The target was a response regulator receiver domain-containing protein from Sphingomonadaceae, possibly one domain of a longer chain.

Target sequence: MLQTHVVAILDDDAPVREALAELLEVAGIAAQTFDSPKAFLSVYDLSRFACVITDVKMPGISGIELLEHLRALHDDVPVIVITSATDPHTRRRAFRAGAFSILAKPIAGQLLLADLKSAMGGGETPERSDAPEQSPRS

The design started from a 76-residue minibinder: MSLSVDELFRELRRFVSPRLAERFLEKYPDEEALARRAETYARVFGDDGAEIFLGIYELVRRYRRDRLRRRRRRRR

Computed backbone of the complex, before any changes:
């Protein structure tokens, strides 16, 4: 069975959720958005998502509590935690819980895409033919 | 413009498709919609956010324009 390459995006702020999803889709990364951890867990299944991007502050449980929940289910899905830049205590907690990376708001888009590429690369080997380059760079 | 931004747009160009372009441009029918989204990108992605969004918009718009030129040349 082929693994999905969908990234889950959890943020209770609709404009943020939509901007993140849009950036990923333009970058060729399929995304599915959720406004809460409860909504995410209602469709969650092992190997359904290649990566999870979650905000810390959300209604119900926090993104860190969600991360801890996934690890308790023995799912090692990469989780990228997004947090305010002024909260180093939260950063330490996310790291201890097993976050793949922790990004401060505002999010450097290039860093997010690089982290996603790194997180998802373990699930898909970059395969290229051994065909030589058509032309070198000048 | 930095090398990382150039690399970003080079990667993005690889993934633009007719369906993606149609969905994207549907969301931004006028300058007010563009400005509002650019502001959202700046809030979400910081200093580079608006530049990233507007760069994406231009990339997608050029893609559609080039496709329309090719479709105009098709015949039955």
């Amino acid at each position: 069975m082929l693994q999905t390459h969908v990234v889950a995006i959890l943020d209770d702020d609709a404009p943020v959720r939509e901007a993140l999803a849009e950036l990923l889709e333009v970058a060729g990364i399929a995304a599915q958005t959720f406004d809460s951890p409860k909504a995410f867990l209602s469709v969650y299944d092992l190997s359904r998502f290649a990566c999870v991007i979650t905000d810390v502050k959300m209604p119900g449980i926090s993104g860190i509590e969600l991360l801890e929940h996934l690890r308790a289910l023995h799912d090692d899905v990469p989780v990228i935690v997004i947090t305010s830049a002024t909260d180093p205590h939260t950063r330490r907690r996310a790291f201890r819980a097993g976050a793949f990376s922790i990004l401060a708001k505002p999010i450097a888009g290039q860093l997010l895409l690089a982290d996603l590429k790194s997180a998802m690369g373990g699930g898909e080997t970059p395969e290229r033919s051994d065909a030589p380059e058509q032309s070198p760079r000048s | 413009m930095s090398l990382s931004v150039d690399e970003l747009f080079r990667e993005l160009r690889r993934f633009v498709s007719p369906r993606l372009a149609e969905r994207f441009l549907e969301k931004y029918p006028d300058e007010e919609a563009l400005a509002r989204r650019a502001e959202t990108y700046a809030r979400v992605f910081g200093d580079d956010g608006a530049e990233i969004f507007l760069g994406i918009y231009e990339l997608v718009r050029r893609y559609r324009r080039d496709r329309l030129r090719r479709r105009r040349r098709r015949r039955r």

The site lay along the target's helix from Pro15 to Ala27, flanked by the loop residues Asp13 and Gly28. Beside it were a loop carrying Pro106 and Ile107 and a helix carrying Gly109, Gln110 and Leu113. All structures and outcomes here came from computational prediction and scoring of the interface, and none was measured. Each trial altered the binder and was compared with the running best, initially the starting design.

The first trial changed phenylalanine 15 to histidine in the binder's first helix, where the ring had rested against the target's Ala27 and Gly28. The variant scored above the starting design and became the running best. His15 kept those contacts and added a hydrogen bond to the backbone of Ala27. A polar ring probably suited this helix end, where backbone groups can lack partners.

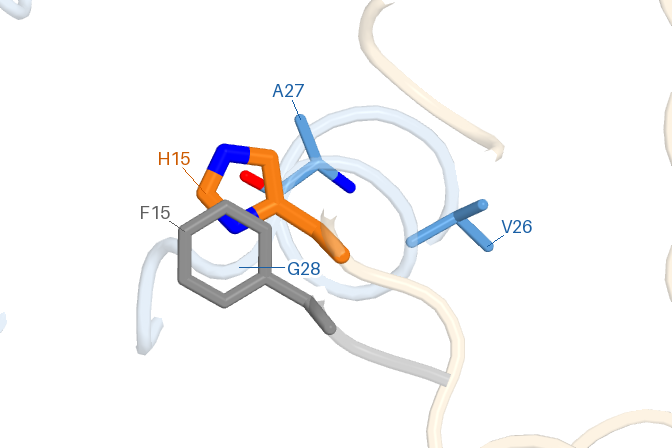
Phenylalanine 15 to histidine beside the target's Val26, Ala27 and Gly28, with the old side chain gray, the new one orange and target residues blue. Dashes in these pictures mark polar contacts in a single prediction; the text counts only contacts that most of the models share.

Trial 2 combined phenylalanine 45 to valine with phenylalanine 53 to alanine. Phe45, in the binder's third helix, had nestled among the target's Ala19, Leu20, Leu23 and Ile107, while Phe53, in the fourth, only grazed Glu22. The pair scored far below the running best, and the binder could not be placed reliably. Valine may have underfilled the hydrophobic patch, although removing Phe53 could also have disturbed the binder's fold.

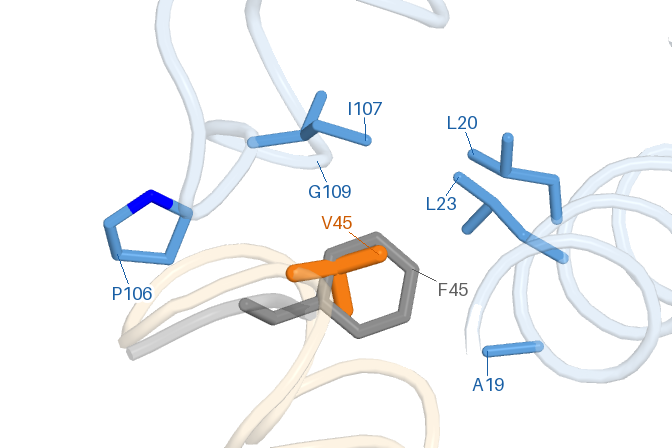
Phenylalanine 45 to valine among the target's Ala19, Leu20, Leu23 and Ile107.

Next came leucine 8 to threonine and isoleucine 56 to phenylalanine. From the first helix, Leu8 had touched the target's Leu23, Gln110 and Leu113; from the fourth, Ile56 had touched Val26. The result fell far below the running best. Thr8 made no lasting contact, whereas Phe56 still reached Val26. Lost hydrophobic packing at position 8 was a plausible cause, but crowding by the new ring could not be excluded.

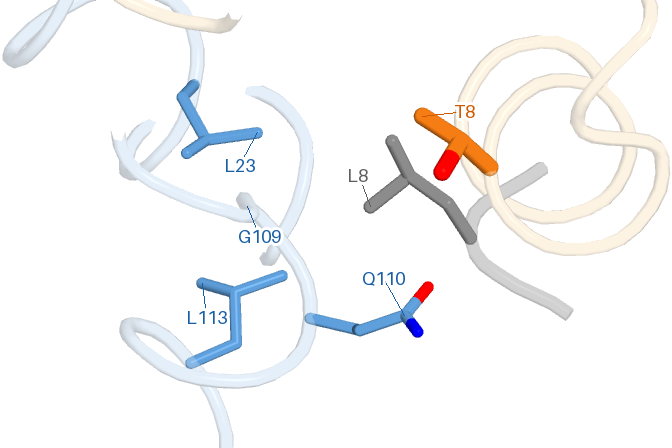
Leucine 8 to threonine near the target's Leu23, Gln110 and Leu113.

Trial 4 took glutamate 7 to alanine, at a first-helix position that had just brushed the target's Gln110. It scored about level with the running best and was not kept. Ala7 had no persistent contact, suggesting that the glutamate had contributed little in this design.

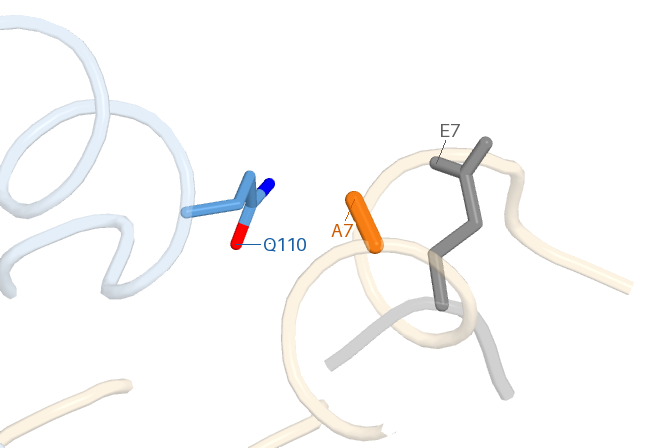
Glutamate 7 to alanine beside the target's Gln110.

In trial 5, leucine 20 to isoleucine accompanied phenylalanine 45 to asparagine. The binder's Leu20, in its second helix, had leaned on the target's Val26, and Phe45 had covered the target's Ala19, Leu20, Leu23 and Ile107. The variant scored far below the running best, with no dependable docking arrangement. A small polar amide on a hydrophobic patch seemed the likelier problem, though the substitutions were not separated.

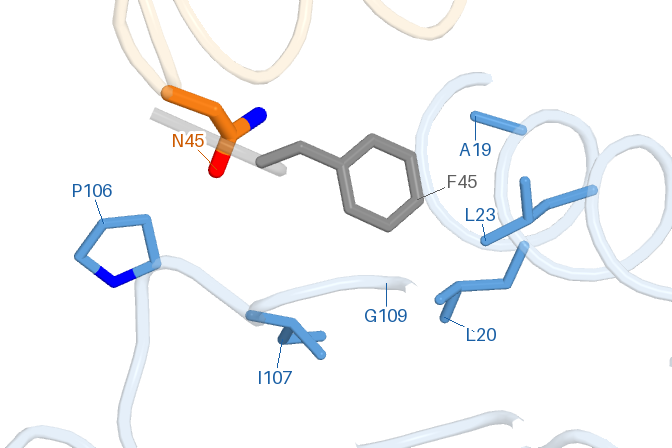
Phenylalanine 45 to asparagine, overlaid on the earlier design's pose, near the target's Ala19, Leu20, Leu23 and Ile107.

Trial 6 paired leucine 20 to valine with arginine 43 to tyrosine. The binder's Leu20 had contacted the target's Val26, and Arg43, in the third helix, had formed a salt bridge with Asp13. Scoring above the running best, the pair was carried forward. Val20 still touched Val26. Tyr43 hydrogen-bonded to Asp13 and lay against both it and Pro15, while the binder's Arg37 gained a hydrogen bond to the backbone of the target's Glu18. Tyrosine may have helped by adding ring packing while retaining a polar link, but this trial alone could not assign the credit.

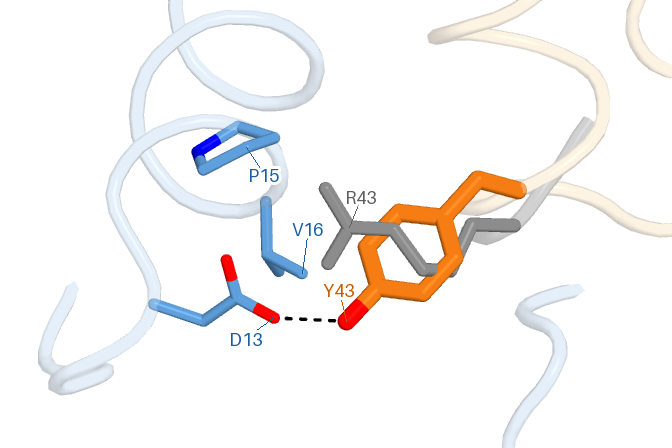
Arginine 43 to tyrosine beside the target's Asp13, Pro15 and Val16.

Trial 7 changed lysine 27 to arginine in the second helix, where the lysine had made a salt bridge with the target's Glu22. This scored above the running best and replaced it. Arg27 bridged to Glu25 as well as Glu22, probably because its broad guanidinium group could span acidic side chains a helical turn apart.

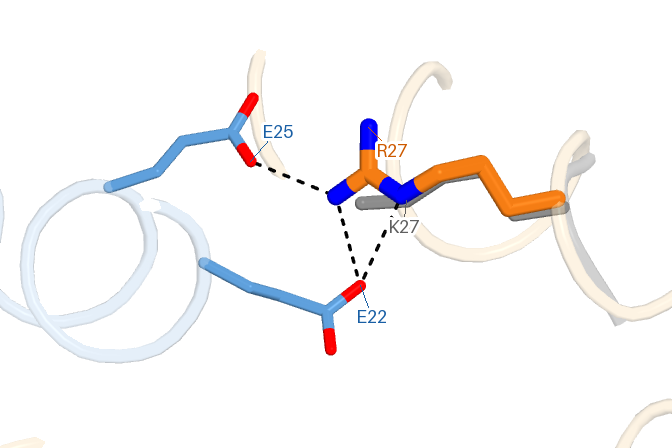
Lysine 27 to arginine facing the target's Glu22 and Glu25.

The neighboring loop position was tried next, with tyrosine 28 to asparagine. Tyr28 had lain against the target's Glu22 and hydrogen-bonded to it. The substitution scored below the running best. Asn28, apparently too short, made no sustained contact. The binder's Phe24 also lost the target's Val26, and Arg37 lost its salt bridge to Glu18, although the binder's Glu7 gained a hydrogen bond to Gln110.

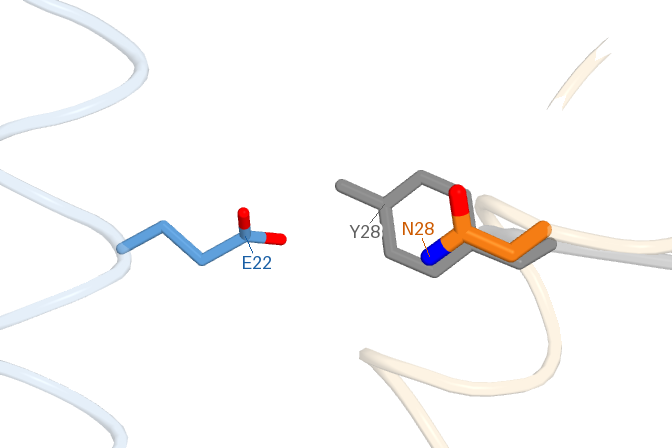
Tyrosine 28 to asparagine near the target's Glu22.

Trial 9 joined valine 5 to alanine with tyrosine 41 to isoleucine. Val5, in the first helix, had no regular target contact; Tyr41, in the third, had touched the target's Ala19 and hydrogen-bonded to Glu22. Together they scored far below the running best. Ala5 remained uninvolved, and Ile41 kept Ala19 but could not supply the hydrogen bond. The binder's Leu8 gained the target's Gly109, but Phe24 lost Glu22 and Tyr43 lost Asp13. The missing hydroxyl may have mattered, as might altered internal packing at position 5.

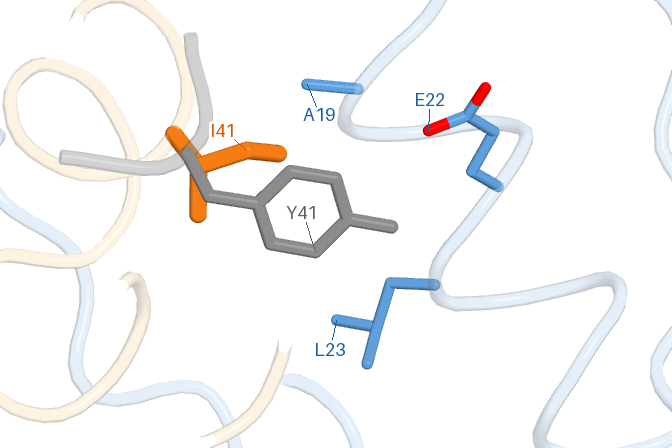
Tyrosine 41 to isoleucine near the target's Ala19, Glu22 and Leu23.

Trial 10 introduced phenylalanine 9 to leucine and threonine 40 to methionine. Phe9, in the first helix, had not consistently touched the target, and Thr40, in the third, had rested on its Pro15. The combination scored above the running best, and both substitutions were kept. Leu9 stayed out of the interface, while Met40 reached Glu18 as well as Pro15. The binder's Leu8 picked up the target's Leu23 and Gly109, and Val44 picked up Pro15. Methionine's reach, a repacked first helix, or both could have explained the gain.

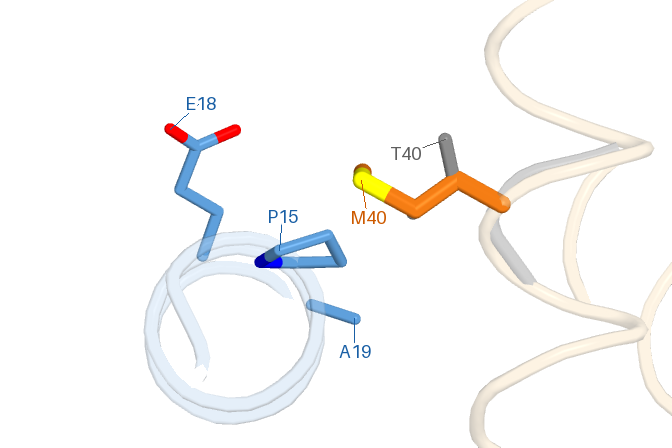
Threonine 40 to methionine beside the target's Pro15, Glu18 and Ala19.

Phenylalanine 24 to asparagine and methionine 40 to tyrosine followed in trial 11. Phe24, in the second helix, had covered the target's Glu22 and Val26, and Met40 had lain along Pro15 and Glu18. This variant landed far below the running best. Asn24 only skimmed the phenylalanine's partners, and Tyr40 retained just Pro15. The binder's Val44 lost Pro15, though Tyr41 settled against Glu22. Packing had thinned at both positions, so either substitution might have been responsible.

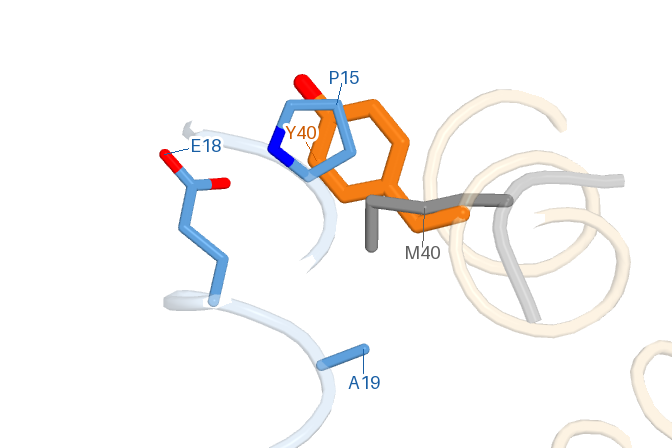
Methionine 40 to tyrosine beside the target's Pro15, Glu18 and Ala19.

Trial 12 combined glutamate 7 to isoleucine with tyrosine 41 to histidine. In the running best, Glu7 now touched and hydrogen-bonded to the target's Gln110, while Tyr41 contacted Ala19 and hydrogen-bonded to Glu22. The score dropped far below that design's. Ile7 lost Gln110, but His41 preserved the tyrosine's contacts, and the binder's Met40 gained Ala19. Since alanine had earlier been tolerated at position 7, the contacts did not readily explain so large a fall.

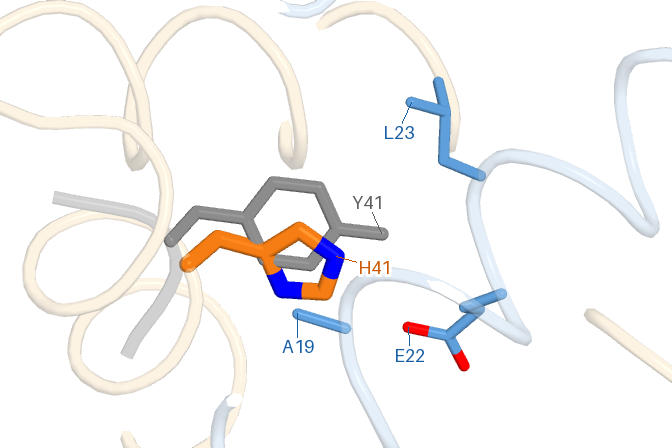
Tyrosine 41 to histidine near the target's Ala19, Glu22 and Leu23.

Trial 13 took valine 44 to serine in the third helix. Val44 had fitted against the target's Pro15, Val16 and Ala19, with a backbone-to-backbone hydrogen bond to Ile107. Serine scored below the running best. It kept that bond and the Val16 contact and hydrogen-bonded to the backbone of Pro15, while the binder's Tyr43 gained Val16. These additions apparently did not repay the lost nonpolar packing against Pro15 and Ala19.

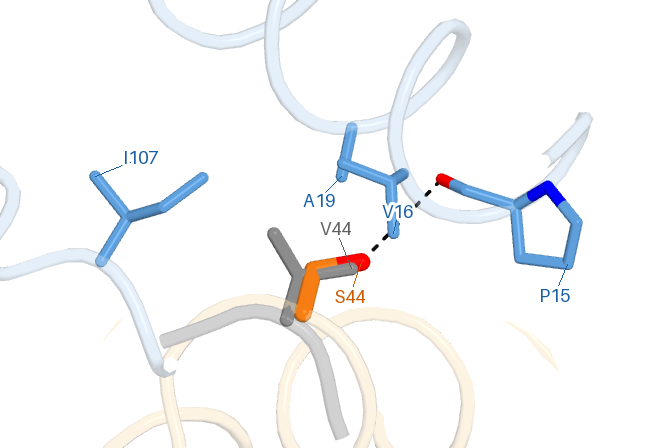
Valine 44 to serine among the target's Pro15, Val16, Ala19 and Ile107.

In trial 14, the substitution was arginine 37 to asparagine, at a third-helix position that had formed salt bridges with the target's Glu18 and Glu22. The score was essentially unchanged, and the running best stood. Asn37 hydrogen-bonded to Glu22, while the binder's Met40 gained Ala19 and Tyr41 rested against Glu22. Either the salt bridges had been worth little or the new contacts offset them.

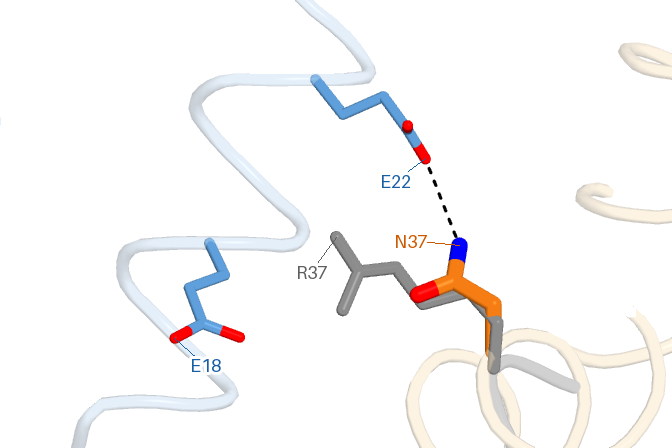
Arginine 37 to asparagine facing the target's Glu18 and Glu22.

Trial 15 paired leucine 12 to methionine with phenylalanine 53 to tyrosine. Leu12, in the first helix, had sat among the target's Leu23, Val26, Ala27 and Leu113, and Phe53 had hardly reached Glu22. The pair scored far below the running best. Met12 lost Leu113, the binder's Leu8 lost Leu23, and Tyr53 remained marginal at the interface. Branched leucine may have filled this hollow better, or the added hydroxyl may have unsettled the binder's own packing.

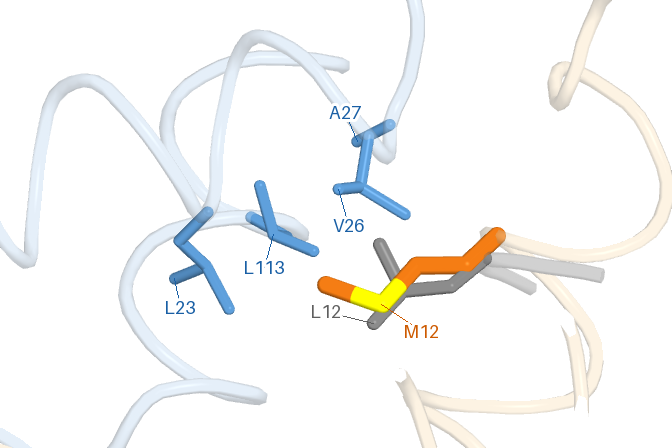
Leucine 12 to methionine among the target's Leu23, Val26, Ala27 and Leu113.

Trial 16 changed arginine 27 to phenylalanine, where the arginine had bridged the target's Glu22 and Glu25. It scored far below the running best. Phe27 found no stable partner, and the binder's Leu8 lost Leu23, although Met40 gained Ala19. Taken with the earlier lysine, this suggested that the acidic patch favored a positive charge, preferably arginine's.

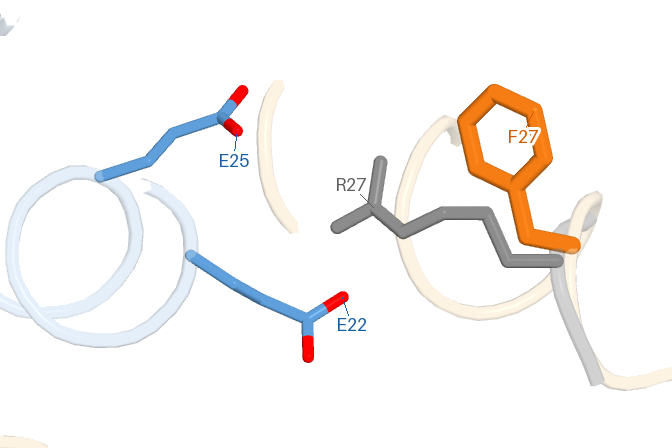
Arginine 27 to phenylalanine facing the target's Glu22 and Glu25.

Trial 17 tested phenylalanine 45 to aspartate alone. The ring had contacted the target's Ala19, Leu20, Leu23, Ile107 and Gly109. The variant scored far below the running best, and its position on the target became uncertain. Burying a carboxylate there would probably have been costly. Valine, asparagine and aspartate all lacked the large hydrophobic ring, a plausible common cause, though only aspartate was tested by itself.

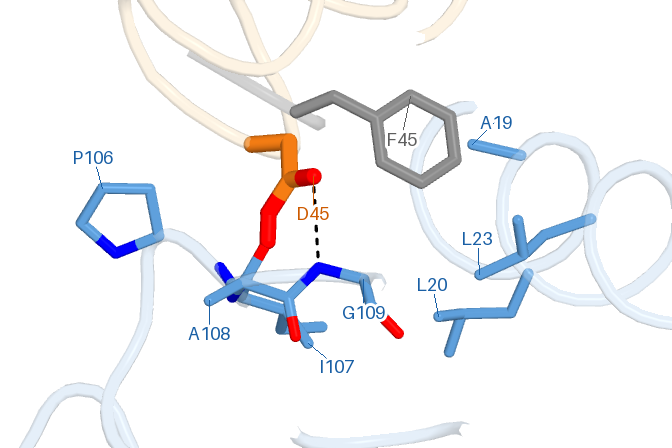
Phenylalanine 45 to aspartate among the target's Ala19, Leu20, Leu23, Ile107 and Gly109.

Trial 18 returned valine 20 to leucine; the binder's Val20 had by then been resting on the target's Glu25. It scored about the same as the running best and was not adopted. The leucine touched Glu25 and Val26, and the binder's His15 regained a hydrogen bond to the backbone of Ala27, while Leu8 lost Leu23. This indifference suggested that Tyr43 had supplied the gain in trial 6, although the surrounding sequence had since changed.

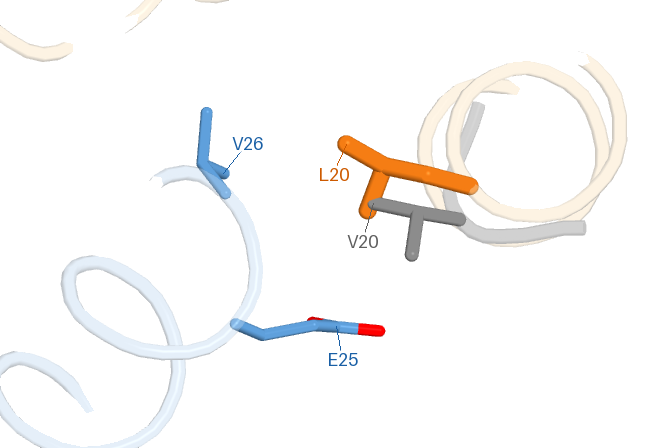
Valine 20 to leucine beside the target's Glu25 and Val26.

The best design overall came from trial 10 and carried Leu9, His15, Val20, Arg27, Met40 and Tyr43. It scored far above the starting design, with a confidently predicted interface.

Final sequence: MSLSVDELLRELRRHVSPRVAERFLERYPDEEALARRAEMYAYVFGDDGAEIFLGIYELVRRYRRDRLRRRRRRRR

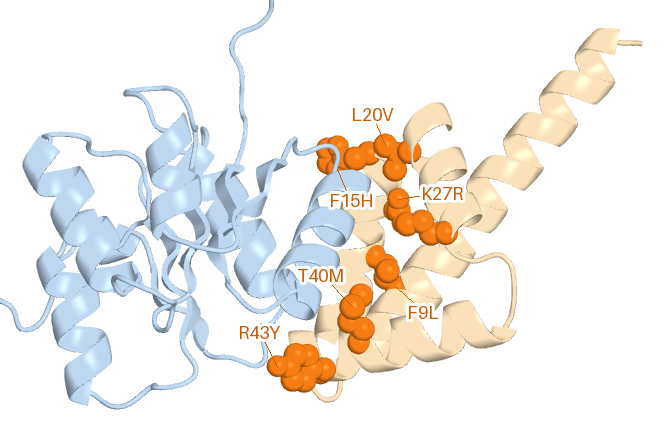
The whole final complex, with the target pale blue, the binder pale orange and side chains that differ from the start as orange spheres.

The predictions favored a hydrophobic center on the binder. Phe45 supplied a large ring for the target's Ala19, Leu20, Leu23 and Ile107, and Val44 added nonpolar packing and a backbone hydrogen bond to Ile107. Leu8 and Leu12 covered the target's Leu23 and Leu113, and Phe24 covered Val26, although these positions were changed only alongside others.

Around that center, the predictions favored side chains that could reach polar partners: Arg27 for the target's Glu22 and Glu25, Tyr28 for Glu22, and His15 near the backbone of Ala27, though its hydrogen bond was not always present. Paired trials also supported Tyr41 at the target's Glu22, Tyr43 at Asp13 and Pro15, and Met40 along Pro15 and Glu18. The binder tolerated valine or leucine at position 20, asparagine at 37 and, in an early design, alanine at 7. The changes to avoid, by these predictions, were small or polar residues in the hydrophobic center, a short side chain at 28, and loss of the positive charge at 27.